Nanobody recognition of an archaeal anaphase-promoting complex subunit 2 domain protein

The target is the anaphase-promoting complex subunit 2 C-terminal domain-containing protein of Haloarcula vallismortis.

Target sequence: MIDGEQDLQELVVSIVESEDAVAVTAGLISQRMENRHGVEKDRRELREFLDGLVEEDVLEYNHGEYGEYTIPE

Starting nanobody, numbered sequentially along the chain: QVQLVESGGGLVRPGGSLRLSCAASGSIKRILFMGWYRQAPGKQRELVARITSSGRAKYADSVKGRFTISRDNAKNAVYLQMNSLKPEDTAVYYCNALIITPKARTYWGQGTQVTVSS

Modelled complex:
């Protein structure tokens, strides 16, 4: 919401924006959250959160060989 | 530093109209969405409307058909046209935006008072 969800939204969007060489999958986002920011989140809960961001047009989800998230243009 | 500055609030009779404006200034790489929340005394802050950079808008049910959000990407500005105002719309209205500067951060304006009263 305004507290924890706002912080998580900011973190996730920052991760997606900063990646430049690989597909940004839910797995990569999870790995960056944990390894670079010390944030652990259950993978199922993370996926639900990401689905919400896509529904709200904060992120786009692209089908393909791997599902990946991008910043909408 | 990024700042959001609102304007356009005021006192209006029921059935009247107001137009709120909000402009973002500072070192901005990209603005993902801009929007408006409102908070009446003793109530939780609630989403009123939000618009993406592509122009896709969402509204709270209580304002659909009466309020219109719009955005000028060249000016980094968002507007809320409020028609058919009701006493229940009385609140402080806050501009809100998700902005990348390079990291994504949520910014809030200081708020502008809207009062709808006989």
């Amino acid at each position: 919401m305004i507290d924890g969800e706002q912080d998580l939204q900011e973190l996730v969007v920052s991760i997606v924006e900063s990646e430049d060489a690989v597909a940004v999958t839910a797995g990569l986002i999870s790995q960056r959250m944990e390894n670079r920011h010390g944030v652990e989140k259950d993978r199922r809960e993370l996926r639900e959160f990401l689905d919400g961001l896509v529904e709200e047009d904060v992120l786009e989800y692209n089908h393909g060989e791997y599902g990946e998230y991008t910043i909408p243009e | 530093q990024v700042q959001l500055v609102e304007s356009g609030g005021g006192l209006v009779r029921p059935g009247g109209s107001l137009r709120l404006s909000c402009a973002a200034s500072g070192s901005i790489k990209r603005i993902l969405f801009m929007g408006w929340y409102r908070q009446a005394p003793g109530k939780q802050r609630e989403l009123v409307a939000r618009i993406t950079s592509s122009g896709r808008a969402k509204y709270a049910d209580s304002v659909k058909g009466r309020f219109t959000i719009s955005r000028d990407n060249a000016k980094n500005a968002v507007y809320l046209q409020m028609n058919s105002l009701k006493p229940e719309d009385t609140a402080v209205y806050y501009c809100n935006a998700l902005i990348i500067t390079p990291k994504a951060r949520t910014y809030w304006g200081q708020g502008t008072q809207v009062t709808v009263s006989s």

All structures here are computed, as is every verdict on whether an edit strengthens, weakens or maintains binding; none is measured.

1. The first mutant carries R56Q in CDR2, and predicted binding is essentially unchanged. The binder's Arg56 forms a salt bridge with Asp57 in a target loop, whereas neutral glutamine only rests against it. Binder residues Thr52 and Ser54 gain hydrogen bonds to that aspartate, which may make up for the lost charge pair. The starting design remains the current lead.

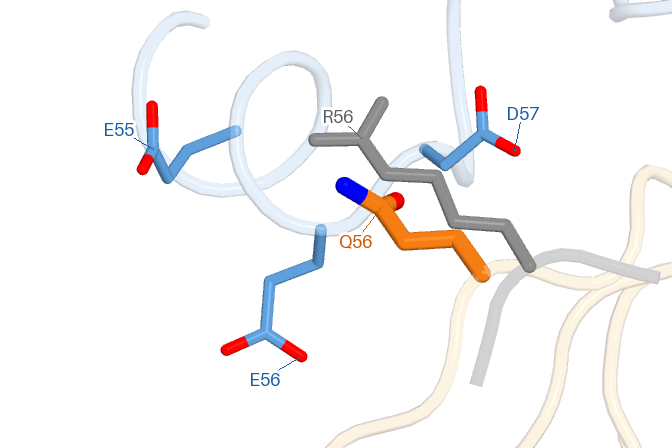
R56Q near target Glu55, Glu56 and Asp57, with the old side chain in gray, the new one in orange and target residues in blue. Dashes in these pictures mark polar contacts in a single prediction; the text counts only contacts that most of the models share.

2. With L32M in CDR1 and R56D in CDR2, the modelled interface deteriorates, and no reliable binding position emerges. The edits replace a leucine lying against target Val13 and the arginine paired with target Asp57. Repulsion between aspartates is a plausible cause, though the methionine may contribute. Neither edit is kept.

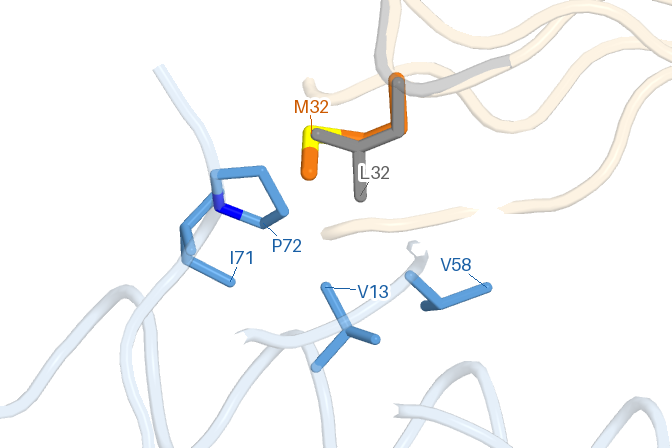
L32M, overlaid on the earlier design's pose, with target Val13, Val58, Ile71 and Pro72.

3. L32I, in CDR1, improves predicted binding. Leucine touches target Val13, while isoleucine reaches both Val13 and Val58, and the binder's Lys58 gains contact with target Glu56. Branching closer to the backbone seems to suit this nonpolar patch between helix and loop. The mutant becomes the current lead.

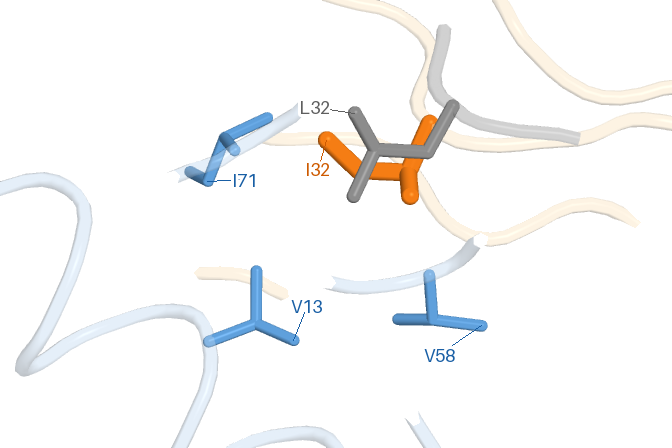
L32I beside target Val13, Val58 and Ile71.

4. The CDR2 edit S54R is next, and the modelled interface improves. Serine has no consistent partner in the current lead. Arginine forms salt bridges with the target's Asp57 and Glu60 and lies along its C-terminal Pro72 and Glu73. A long, positively charged side chain evidently reaches an acidic cluster that serine leaves largely unused. The edit is carried forward.

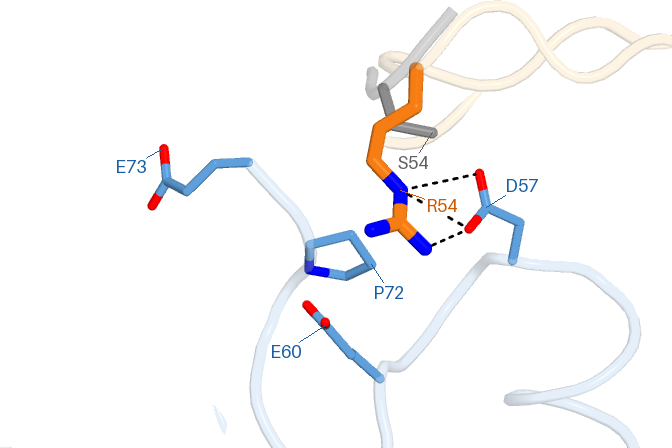
S54R with target Asp57, Glu60, Pro72 and Glu73.

5. When R30K in CDR1 is combined with R56Q in CDR2, predicted binding is improved. Lys30 keeps the arginine's contact with target Ile71 and adds a hydrogen bond to the backbone of target Pro72. Gln56 still touches target Asp57 but gives up the salt bridge and backbone hydrogen bond that Arg56 now makes with target Glu55. R56Q alone was neutral, which points toward the lysine, although that test used an earlier background. Both edits enter the current lead.

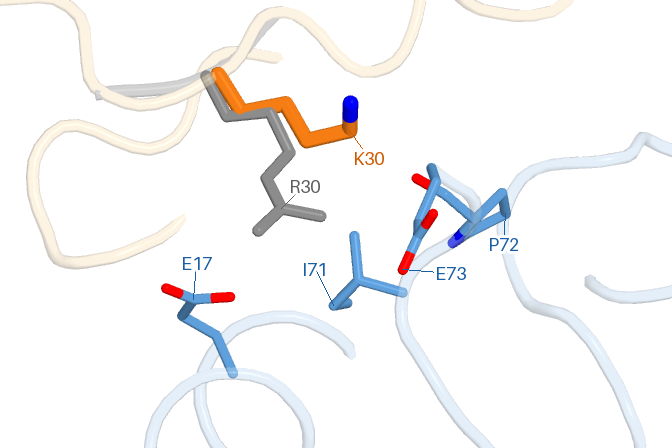
R30K near target Glu17, Ile71, Pro72 and Glu73.

6. I100F, in CDR3, sharply reduces predicted binding. Isoleucine lies against Glu17 on the target helix, and phenylalanine touches both Glu17 and Val13. The contacts alone do not explain the loss; a rigid ring may simply fit this space poorly. The binder retains Ile100.

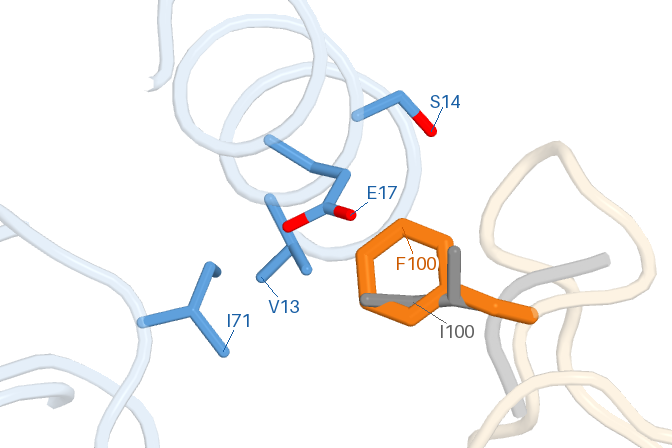
I100F with target Val13, Ser14, Glu17 and Ile71.

7. After R105Y in CDR3, predicted binding is about the same. Arginine and tyrosine alike only graze target Glu10, so the positive charge appears to contribute little from this peripheral position. The current lead stands.

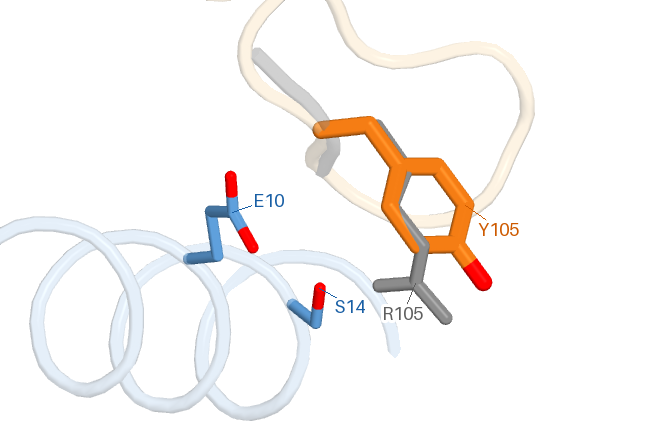
R105Y near target Glu10 and Ser14.

8. This mutant pairs K30R in CDR1 with K103E in CDR3. The modelled interface deteriorates severely, leaving no trustworthy arrangement of the complex. In the current lead, Lys30 engages target Ile71 and the Pro72 backbone, while Lys103 only brushes target Ser14. Earlier leads accommodated Arg30, so suspicion falls on the new negative charge near an acidic helix, but the edits are not tested separately. Both are dropped.

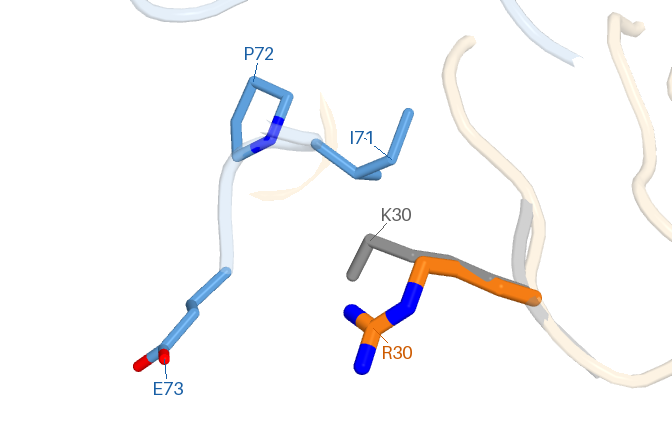
K30R, overlaid on the earlier design's pose, with target Ile71, Pro72 and Glu73.

9. I32F in CDR1 and T52I in CDR2 together reduce predicted binding greatly, and the complex cannot be modelled with confidence. Ile32 had been seated against target Val58, and Thr52 hydrogen-bonded to target Asp57. Phenylalanine may crowd the first site, and isoleucine lacks the hydroxyl used at the second. Either could be responsible, and neither is retained.

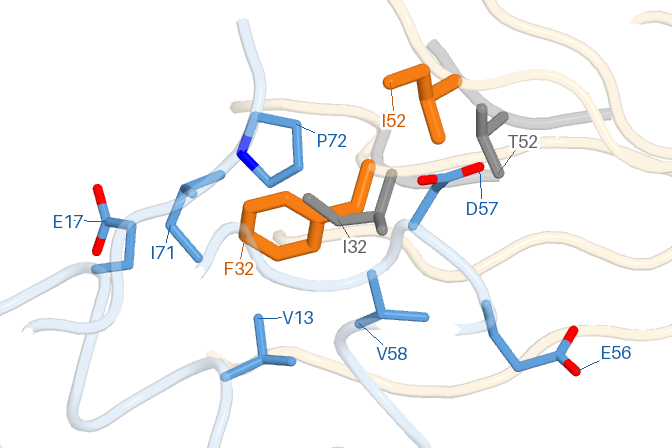
I32F and T52I with target Val13, Glu17, Glu56, Asp57, Val58, Ile71 and Pro72.

10. With F33M in CDR1 and A104H in CDR3, predicted binding falls steeply, and no dependable pose is found. The binder's Phe33 covers target Gln9 and Val58. Its Ala104 nestles against target Glu10 and Val13, with a backbone hydrogen bond to Ser14. Histidine may be too large for so close an approach, or the lost aromatic ring may matter. The current lead stays.

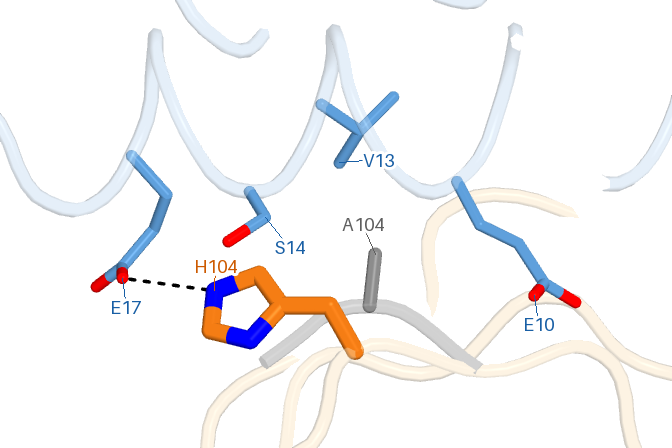
A104H with target Glu10, Val13, Ser14 and Glu17.

11. The edits are A57I in CDR2 and K103P in CDR3, and the modelled interface improves. Binder position 57 has no lasting target contact before or after, and proline, like lysine, only skims target Ser14. Elsewhere, the binder's Arg54 settles against target Asp57 and its Ile100 reaches target Ile71, while Ala104 loses touch with target Glu10. The benefit seems indirect, perhaps from proline stiffening CDR3, but cannot be assigned to either edit. Both are carried forward.

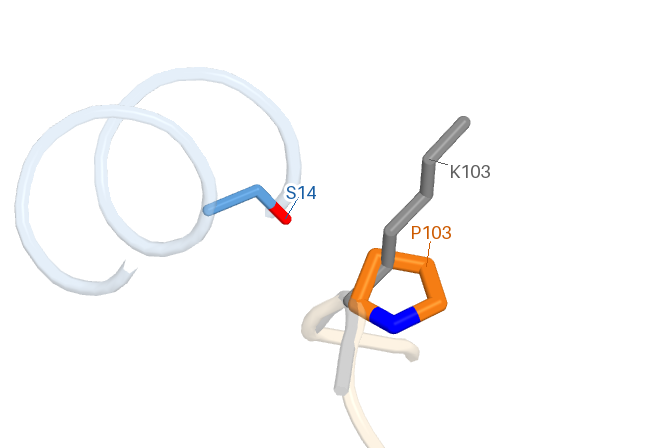
K103P near target Ser14.

12. For K29L in CDR1 with T52F in CDR2, predicted binding is much reduced. Leucine cannot reproduce the salt bridge from Lys29 to target Glu17. Phe52 trades the threonine's hydrogen bond with target Asp57 for contact with target Glu56 and Val58. The binder's Arg50 also loses its salt bridge to Glu56, and its Gln56 leaves Asp57. New contact between binder Pro102 and Glu17 apparently cannot offset these losses, and both edits are discarded.

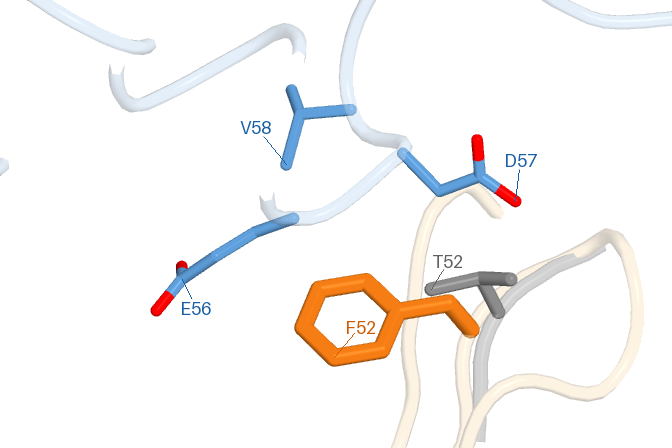
T52F with target Glu56, Asp57 and Val58.

13. F33Y in CDR1 and T106I in CDR3 leave predicted binding effectively unchanged. Tyr33 preserves the ring's contact with target Val58 and adds a hydrogen bond to target Gln9. Ile106 keeps the contact with target Gln6 and the backbone hydrogen bond to Glu10, but replaces threonine's other hydrogen bond to Glu10 with simple packing. Binder Arg54 also slips off target Glu73. Gains and losses may cancel, and the current lead is kept.

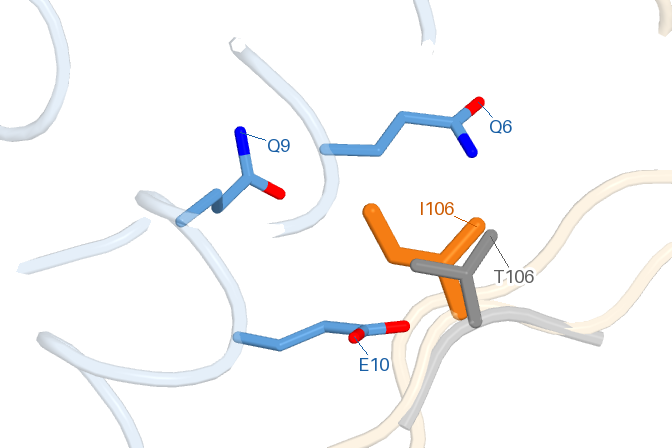
T106I with target Gln6, Gln9 and Glu10.

14. With R105W in CDR3, the modelled interface deteriorates markedly. Arginine lightly touches target Glu10 and Ser14, whereas tryptophan lies against target Ser18 and His37. Meanwhile, the binder's Arg54 loses its salt bridge to target Asp57 and its contact with Glu73. Since tyrosine was tolerated, the lost charge is an unlikely cause; the larger ring may instead draw the binder into a poorer orientation. The edit is not kept.

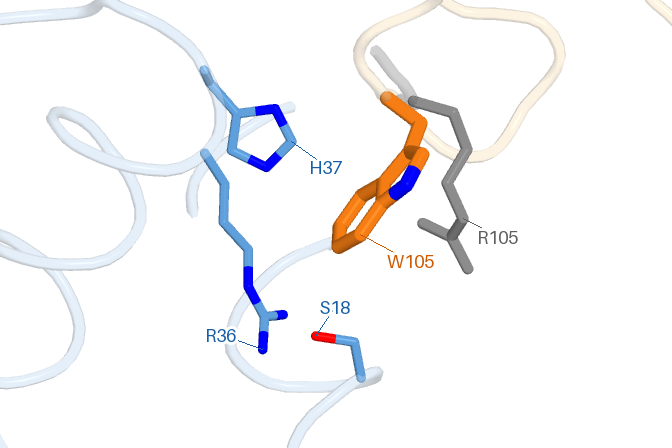
R105W, with the earlier binder overlaid on the new pose, near target Ser18, Arg36 and His37.

15. Combining K30H in CDR1 with Q56Y in CDR2 leaves predicted binding about level. His30 retains the hydrogen bond to the target's Pro72 backbone and the contact with Glu73, but loses the lysine's hold on Ile71 and the Glu73 backbone. Tyr56 covers target Glu56 as well as Asp57, possibly compensating. The current lead does not change.

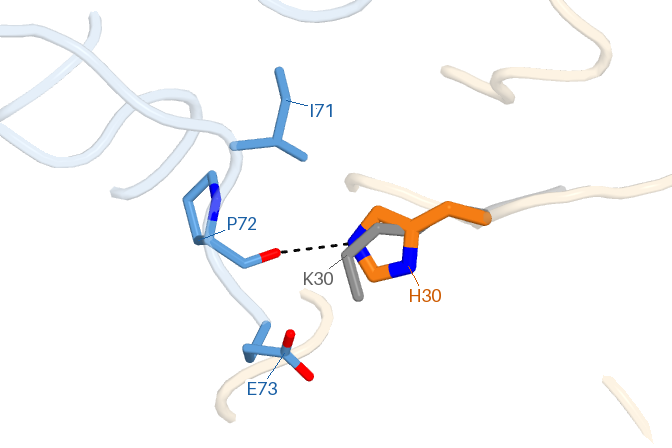
K30H with target Ile71, Pro72 and Glu73.

16. I100Y, in CDR3, reduces predicted binding. Isoleucine here spans target Val13, Glu17 and Ile71, while tyrosine touches Ser14 and Glu17. The binder's Lys29 loses its salt bridge to Glu17, and Lys30 its hydrogen bond to the Pro72 backbone. Binder residues Ile32, Ser53 and Ala104 gain contacts with target Val13, Pro72 and Glu10, respectively, apparently too little to compensate. As with phenylalanine, a ring seems ill suited to this position, and the edit is dropped.

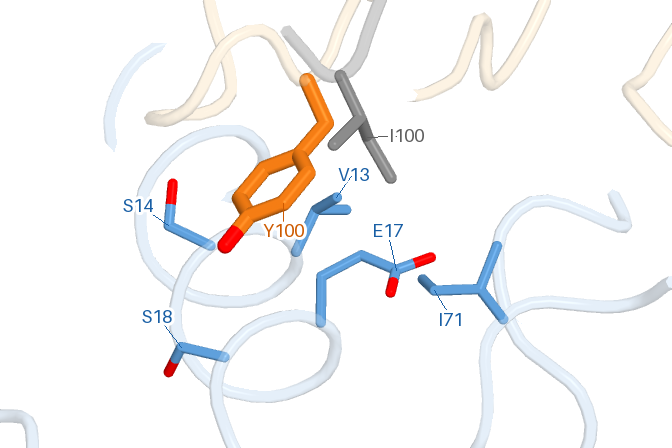
I100Y with target Val13, Ser14, Glu17, Ser18 and Ile71.

The best design overall is mutant 11, which carries R30K, L32I, S54R, R56Q, A57I and K103P. Its interface is modelled with confidence, and its predicted binding is far better than that of the starting nanobody.

Final sequence: QVQLVESGGGLVRPGGSLRLSCAASGSIKKIIFMGWYRQAPGKQRELVARITSRGQIKYADSVKGRFTISRDNAKNAVYLQMNSLKPEDTAVYYCNALIITPPARTYWGQGTQVTVSS

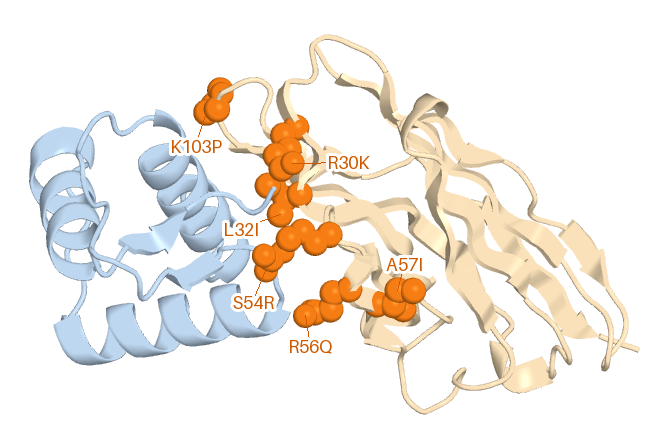
The final complex, with the target in pale blue, the binder in pale orange and side chains that differ from the start as orange spheres.

The predictions favor positive and hydrogen-bonding side chains facing this target's acidic residues. The binder's Arg54 pairs with target Asp57 and Glu60, Arg50 and Lys58 with target Glu56, and Lys29 with target Glu17. Binder Thr52 offers a hydroxyl to Asp57, and Lys30 holds the backbone of the target's C-terminus. Binder position 56 does not appear to need a charge.

On the nonpolar patch of target Val13, Val58 and Ile71, the models favor isoleucine at binder positions 32 and 100 and accept an aromatic ring at 33. Along the target helix, binder Leu98 meets Gln9, while a small Ala104 and Thr106 make backbone hydrogen bonds with Ser14 and Glu10.

The predictions argue most directly against aromatic rings at binder position 100 and tryptophan at 105. On the weaker evidence of paired edits, they also discourage acidic residues at 56 and 103, bulky ones at 32 and 104, and nonpolar replacements for Lys29 and Thr52.